Client: What surface of the target does this minibinder cover?

Consultant: The target is a PPPDE domain-containing protein from Mesangiospermae. The binder's two helices cover a largely hydrophobic patch of loops and helices, and its tail runs along a target strand.

Client: Here is the target sequence: MICGVIKRKKKTGSHPVYLNVYDITPMNGYAYWFGLGIYHSGVQVHGVEYAFGAHEYTTTGIFEVEPKRCPGFMFRKSILIGRTDLGPREVRTFMEKLSEEYAGNTYNLITKNCNHFCNDACLGLAGKSIPHWVNRLARLAEL

And the starting binder, our current lead: SEEEEFERRHRRLLERIAAVERAIIAAALAGSDAEEIRRLIRILLRLVDQAFRLAGDYYYRYGRGEVRFINDDAV

Modelled complex:
């Protein structure tokens, strides 16, 4: 019984799950302090970023992009949410199944936006929620 | 081009969003009542919704190579 074996037993999962957060305007850093920050996010795992976008069709709104390179938004930061034991193929299967719940025409800024998808994905992959501030605007609309 | 038109329309929406954010912050600092601030937040939400929907529609129609919808042949 050696230290290396014990150390591995204390880790949860071997593959990092990141939340990549984007600003939509240059004002987001300033607006953040007033609770008005507006963000898009994607989940990066195994070198692929998965995100949810709106469109008018019944096909999935889940898309993949190069990590940190979502067009039309300004990369802000990457947050380590947790770790997953799922390999690349298993993650892809998970995302394909999740995509059945995320048709592009079901997008709703308040109840089912890109950040809601990322939260569901992070819960499924790593058992952890995304930070509350990422989806704060939707919470404001509920008040 | 389609890409240039998207970028122009999207940028214009983001500029309007920033302007409304500035108006909300100014109203809060001036001590405006909660109902006026809520009204401005509703405008903000409408513009944000429009901006995300514009981007998503563009990805779907023209996102070739940069954006790939899963369960799709990436056509």
């Amino acid at each position: 019984m050696i230290c290396g074996v014990i150390k591995r037993k204390k880790k949860t999962g071997s593959h990092p799950v990141y939340l990549n957060v984007y600003d939509i305007t240059p004002m987001n850093g300033y607006a953040y302090w007033f609770g008005l920050g507006i963000y898009h996010s994607g989940v990066q795992v195994h070198g692929v970023e998965y995100a949810f976008g709106a469109h008018e069709y019944t096909t999935t709104g889940i898309f993949e992009v190069e990590p940190k390179r979502c067009p039309g938004f300004m990369f802000r930061k990457s947050i380590l949410i947790g770790r997953t034991d799922l390999g690349p193929r298993e993650v892809r299967t998970f995302m394909e199944k999740l995509s059945e719940e995320y048709a592009g025409n079901t997008y709703n800024l308040i109840t089912k936006n890109c950040n809601h998808f990322c939260n569901d994905a992070c819960l499924g992959l790593a058992g952890k929620s995304i930070p509350h501030w990422v989806n704060r605007l939707a919470r404001l609309a509920e008040l | 081009s389609e890409e240039e038109e998207f970028e122009r329309r999207h940028r214009r929406l983001l500029e309007r969003i920033a302007a409304v954010e500035r108006a909300i912050i100014a109203a809060a600092l001036a001590g405006s009542d909660a109902e006026e601030i809520r009204r401005l937040i509703r405008i903000l939400l409408r513009l944000v919704d429009q901006a995300f929907r514009l981007a998503g529609d563009y990805y779907y129609r023209y996102g070739r190579g940069e954006v790939r919808f899963i369960n799709d042949d990436a056509v």

Consultant: All structures and outcomes here come from computation, not from measurement. I refer to binder residues by position; names like Y30 always belong to the target.

Client: What about I to E at position 25 and R to N at position 53?

Consultant: The isoleucine rests against Y30, F34 and L36; the arginine hydrogen-bonds to Y107's backbone. Predicted affinity falls sharply. Glutamate only grazes Y32, and asparagine meets A54 instead. Losing both hydrophobic packing and a hydrogen bond probably hurts.

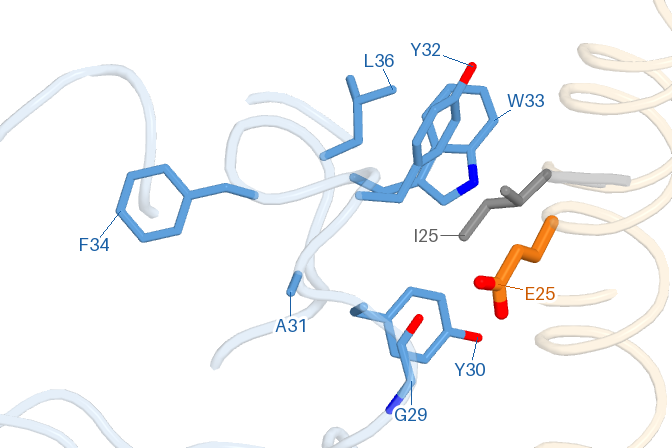
I to E at position 25 near Y30, F34 and L36, with the old side chain gray, the new orange and target residues blue. Only one of the repeated predictions is pictured each time, with dashes for its possible hydrogen bonds; the text goes by what most predictions agree on, which may be fewer bonds.

Client: And I to F at position 24, with V to L at position 67?

Consultant: The isoleucine touches L36; the valine touches F63, V65 and P71. This candidate is predicted to bind worse. Both replacements keep those partners, so the cause is unclear, though extra bulk may fit poorly.

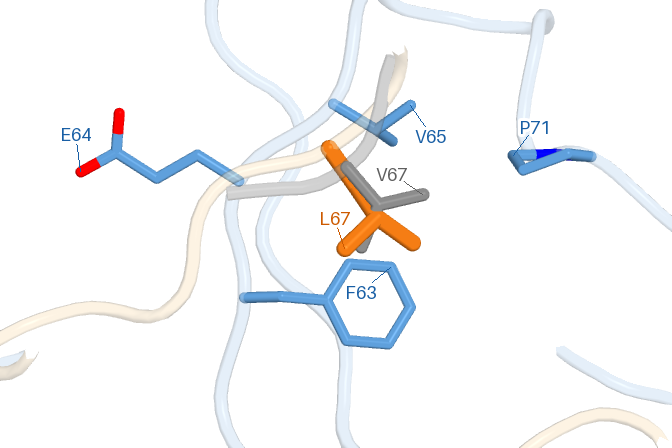
V to L at position 67, beside F63, V65 and P71.

Client: A to N at position 18 and Y to F at position 60?

Consultant: Alanine contacts M27, and tyrosine lies against H55 and Y57. Predicted affinity is essentially unchanged, so the current lead stays. Those contacts persist, and asparagine adds a hydrogen bond to T25. The tyrosine hydroxyl seems dispensable.

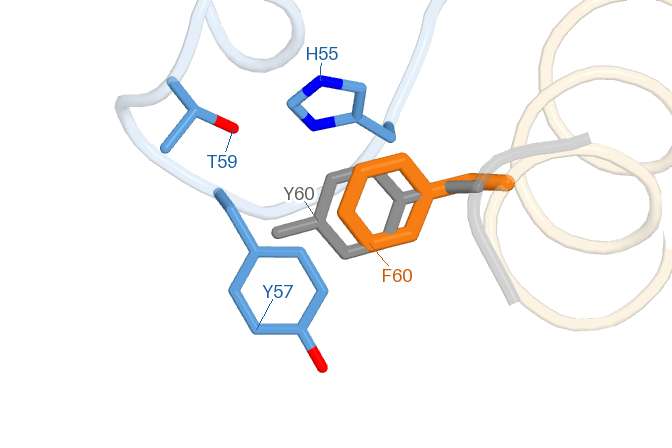
Y to F at position 60, beside H55 and Y57.

Client: How about L to G at position 45 and E to D at position 66?

Consultant: Leucine nestles among L109, I110, L137 and A141; glutamate touches P71. Predicted binding is weaker. Both shorter residues scarcely reach the target, and glycine may also destabilize the second helix.

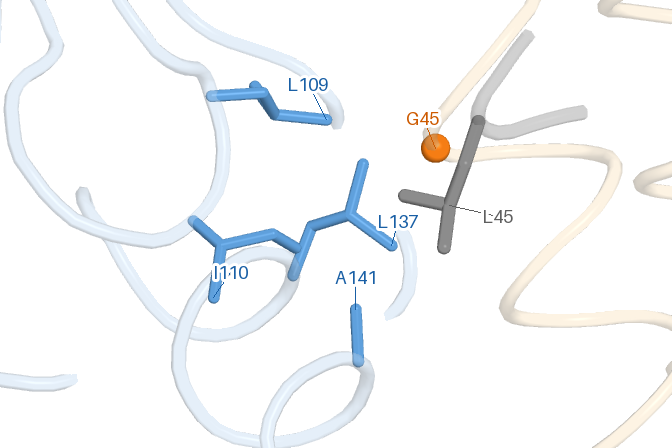
L to G at position 45, with L109, I110, L137 and A141.

Client: V to Y at position 67, plus R to K at position 68?

Consultant: In the tail, valine sits on F63, V65 and P71, while arginine pairs backbone to backbone with E64. The substitutions are expected to reduce affinity. Those contacts survive, but lysine approaches the positively charged R92. Repulsion or tyrosine's bulk could be responsible.

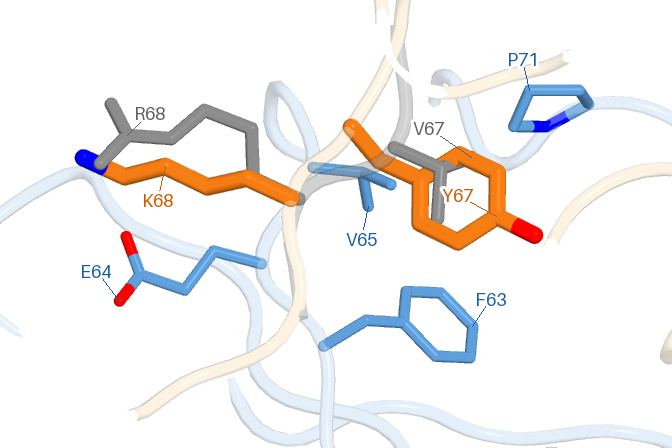
V to Y at position 67 and R to K at position 68, near F63, E64, V65 and P71.

Client: What of L to I at position 45 and F to L at position 69?

Consultant: Position 45 fills the patch around L109; the phenylalanine contacts H55, G61 and F63. Predicted affinity falls. Isoleucine retains only A141, and the new leucine meets T60 and F63. Shape apparently matters as well as hydrophobicity.

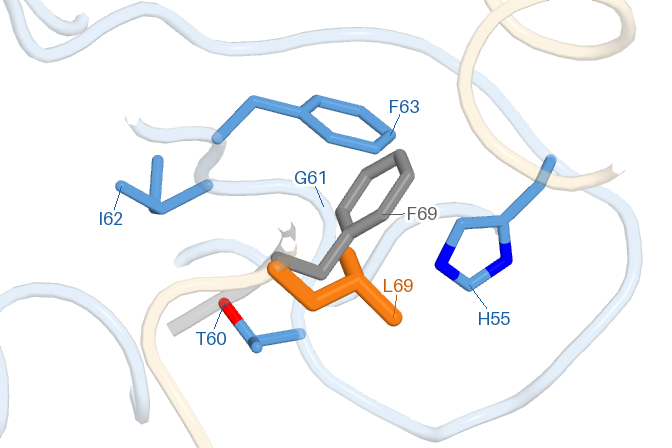
F to L at position 69, among H55, T60, G61 and F63.

Client: F to Y at position 52 and N to D at position 71?

Consultant: The phenylalanine is surrounded by the target's I24, I38, H40, F73, Y107 and L109; asparagine touches E96 and hydrogen-bonds to S99. Predicted binding weakens. Tyrosine keeps I24 and Y107 and adds C114, while aspartate moves to T60. The pocket may disfavor a hydroxyl, and E96 may repel the acid.

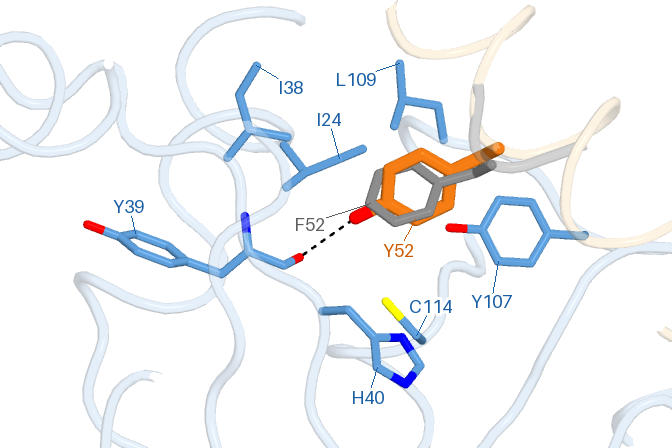
F to Y at position 52, with I24, I38, H40, Y107, L109 and C114.

Client: And L to F at position 14 with E to A at position 21?

Consultant: On the first helix, leucine contacts the target's I24 and T25; glutamate brushes T25, N28 and their neighbors. The candidate is predicted to bind much worse. Phenylalanine keeps both partners and alanine has none, while positions 10 and 17 lose contact. The larger ring may displace the helix.

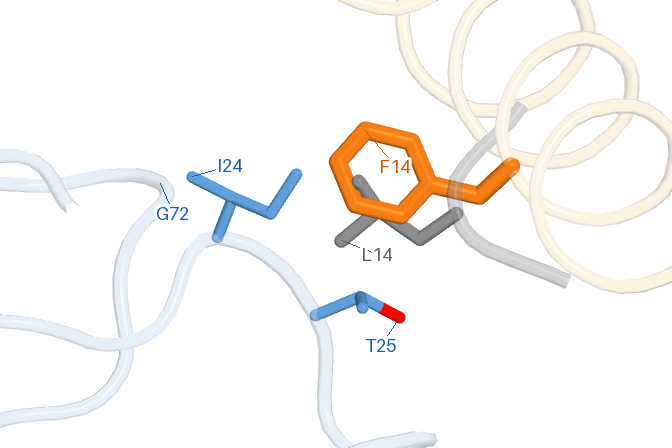
L to F at position 14, beside I24 and T25.

Client: E to D at position 21 and R to E at position 22?

Consultant: Both originals lightly touch the surface around M27. Predicted affinity drops. Aspartate makes only glancing contacts, the new glutamate has no steady partner, and positions 14, 17 and 24 lose packing. Added negative charge here may loosen the first helix from the target.

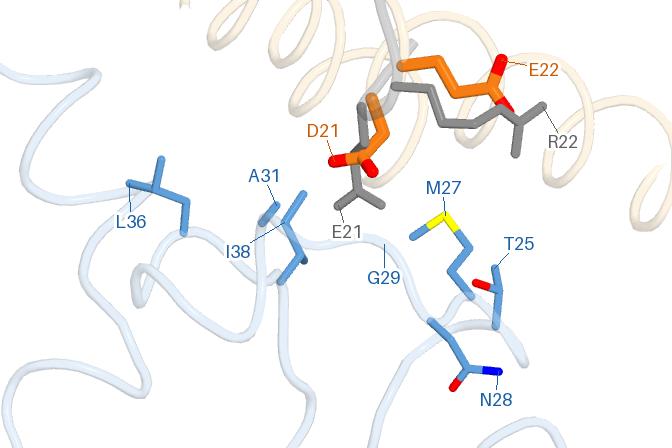
E to D at position 21 and R to E at position 22, near M27, G29 and A31.

Client: What about L to Y at position 14 and I to Y at position 70?

Consultant: Leucine touches the target's I24 and T25; isoleucine pairs with I62's backbone and tucks against residues including M95 and E96. Predicted binding is far weaker. The tyrosines add hydrogen bonds to the backbones of I24 and R92, respectively, yet first-helix contacts disappear elsewhere. Crowding may outweigh the new bonds.

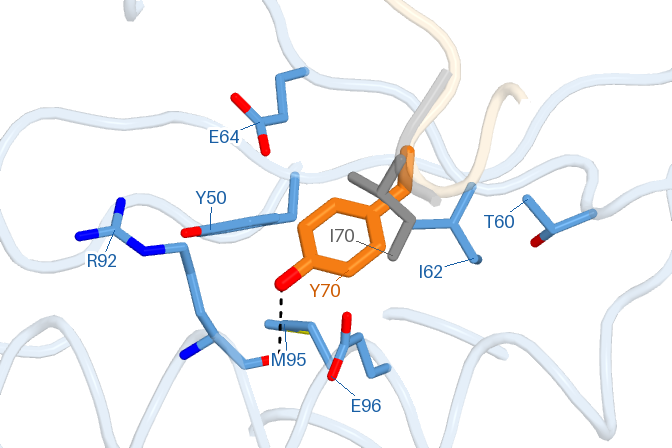
I to Y at position 70, among I62, R92, M95 and E96.

Client: F to L at position 69 and N to L at position 71?

Consultant: The ring contacts H55, G61 and F63; asparagine bonds to S99. This pair is expected to reduce affinity. Position 69 keeps only G61, and position 71 touches T60 and E96 without the hydrogen bond. Either loss could loosen the tail.

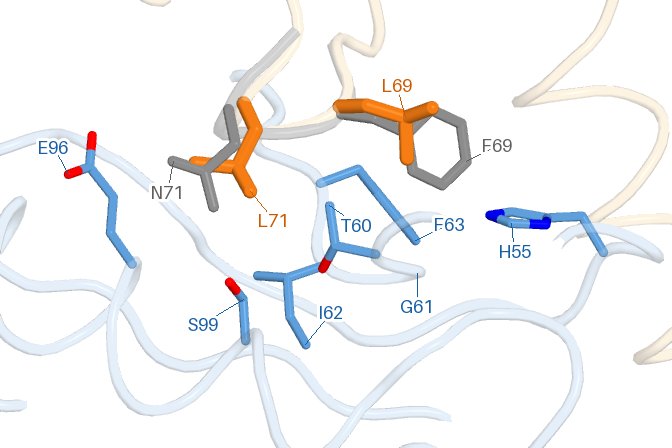
F to L at position 69 and N to L at position 71, near G61, F63, E96 and S99.

Client: And L to T at position 14 with R to A at position 42?

Consultant: Leucine touches the target's I24 and T25; the arginine, on the second helix, has no steady partner. Predicted affinity rises, making this the current lead. Threonine keeps I24, alanine remains out of contact, and position 6 reaches G72. A smaller residue at position 14 may let the helix settle, but neither substitution is tested alone.

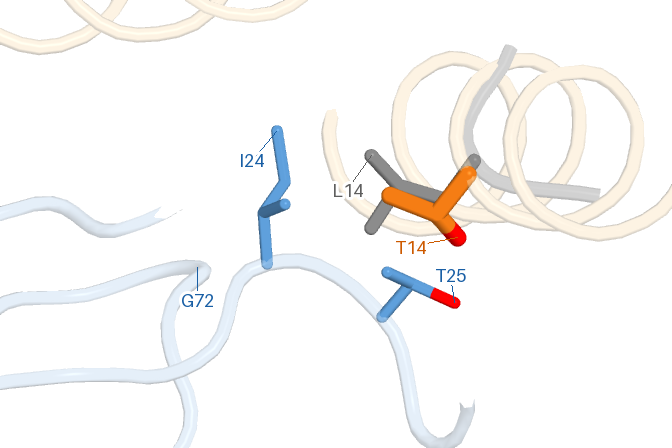
L to T at position 14, with I24, T25 and G72.

Client: D to W at position 49 and E to W at position 66?

Consultant: Aspartate lies against L109, glutamate against P71. Predicted affinity falls steeply. Position 49 switches to A54 and Y107, position 66 keeps P71, and some packing against L36, L137 and A141 is lost. The large rings may shift the helices.

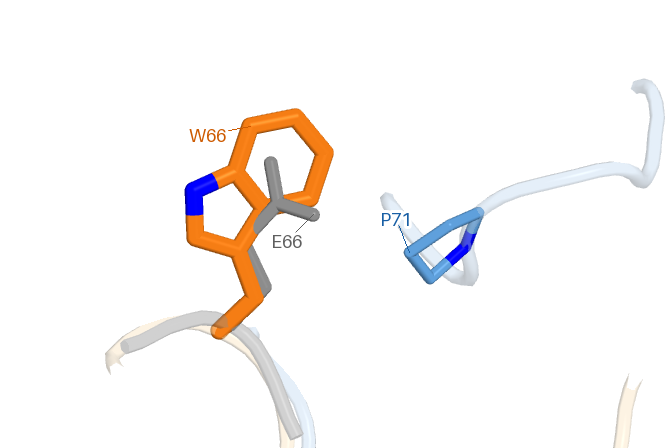
E to W at position 66, beside P71.

Client: How about D to W at position 57 and F to N at position 69?

Consultant: Aspartate shares a backbone hydrogen bond with A54; phenylalanine contacts H55, G61 and F63. The candidate is predicted to bind worse. Tryptophan preserves the bond, and asparagine bonds to the backbones of T60 and I62. These polar contacts may not replace aromatic packing.

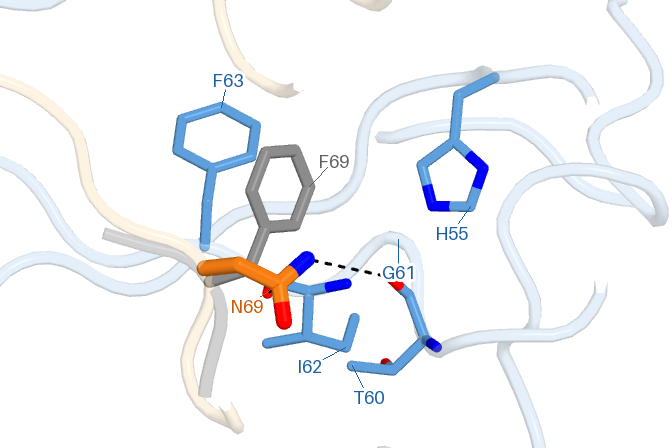
F to N at position 69, among H55, T60, I62 and F63.

Client: D to F at position 57, plus V to Y at position 67?

Consultant: Aspartate pairs with A54; valine rests on F63, V65 and P71. Predicted binding is much weaker. Phenylalanine touches E56 and loses the backbone bond, while tyrosine keeps valine's partners. The missing bond and a crowded tail may both contribute.

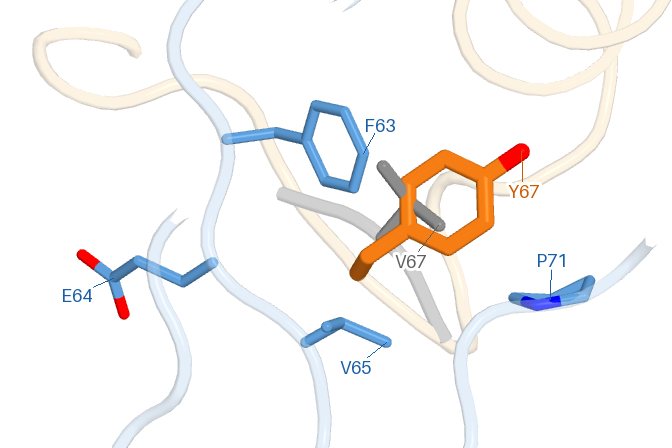
V to Y at position 67, beside F63, V65 and P71.

Client: F to L at position 52 and F to V at position 69?

Consultant: One ring fills the pocket containing H40 and Y107; the other contacts H55, G61 and F63. These substitutions are expected to reduce affinity greatly. Leucine loses I38, H40 and L109, and valine hardly reaches the target. Both seem too small.

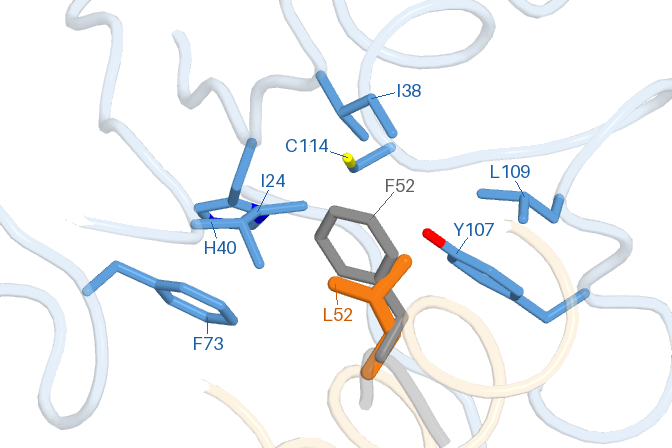
F to L at position 52, with I38, H40, F73, Y107 and L109.

Client: What of E to Q at position 21 and E to R at position 66?

Consultant: The first glutamate skims residues including T25, N28 and L36; the second touches P71. Predicted binding is stronger, and this becomes the current lead. Glutamine hydrogen-bonds to T25, N28 and L36's backbone, while arginine keeps P71. An amide can donate hydrogen bonds that a carboxylate cannot, a plausible explanation, though arginine may contribute too.

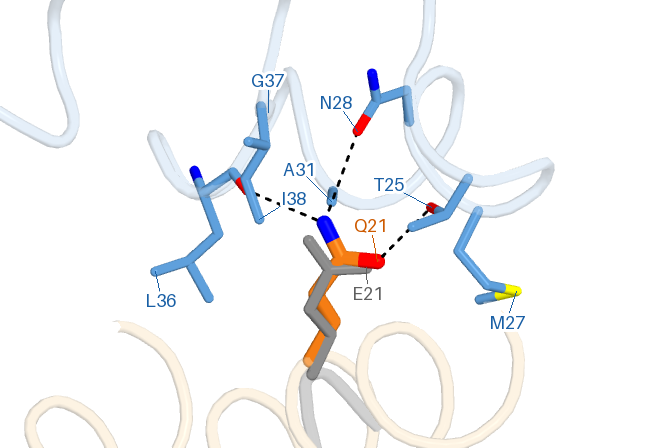
E to Q at position 21, among T25, N28 and L36.

Client: G to Q at position 56 and R to E at position 66?

Consultant: Glycine, on the second helix, just grazes A54; arginine touches P71. Predicted affinity falls sharply. Glutamine contacts G53, A54 and Y107 and bonds to A54's backbone, but position 52 loses Y107. Glutamate keeps P71. Glutamine may act as a wedge, and the charge reversal may also matter.

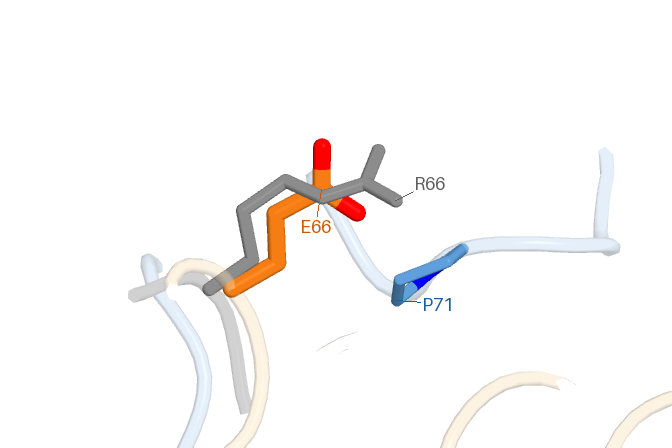
R to E at position 66, beside P71.

Client: And I to E at position 17 with Y to V at position 60?

Consultant: Isoleucine touches T25; tyrosine lies against H55 and Y57. The candidate is predicted to bind far worse. Glutamate still meets T25, but valine loses Y57. Partly burying a charge and removing the ring are both plausible costs.

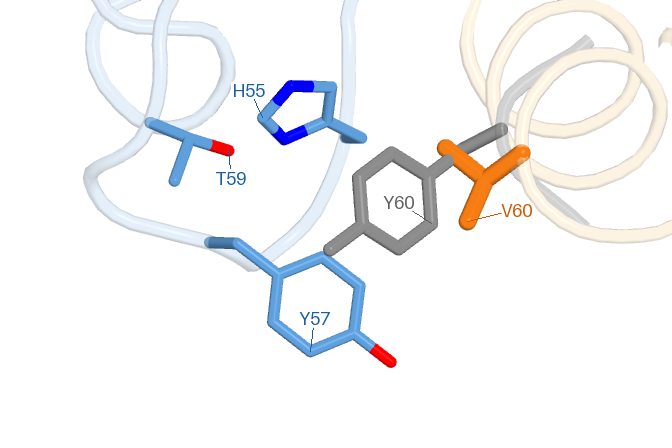
Y to V at position 60, beside H55 and Y57.

Client: Which design comes out best overall?

Consultant: The predictions favor the one carrying L to T at position 14, E to Q at position 21, R to A at position 42 and E to R at position 66.

Its sequence is: SEEEEFERRHRRLTERIAAVQRAIIAAALAGSDAEEIRRLIAILLRLVDQAFRLAGDYYYRYGRGRVRFINDDAV

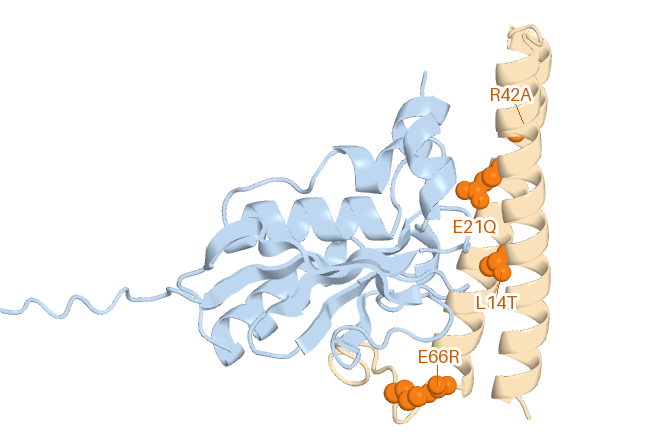
The whole complex, with the target pale blue, the binder pale orange and side chains that differ from the start as orange spheres.

Client: So what does this target want from a binder?

Consultant: Substitutions come in pairs, so each position's preference is an inference. The predictions favor phenylalanine at position 52, in the H40 and Y107 pocket, and at position 69 against F63, plus an aromatic ring at position 60. They favor aliphatic packing from isoleucine at positions 17, 24, 25 and 70, leucine at position 45 and valine at position 67, with the tail's backbone paired to I62 and E64.

Among polar residues, they favor a small threonine at position 14, glutamine at position 21, asparagine at position 71 and possibly arginine at position 66. They disfavor acids at positions 17, 22 and 25, smaller side chains in place of the aromatic anchors, and added bulk at positions 14, 49, 56, 67 and 70, even when it brings a new hydrogen bond.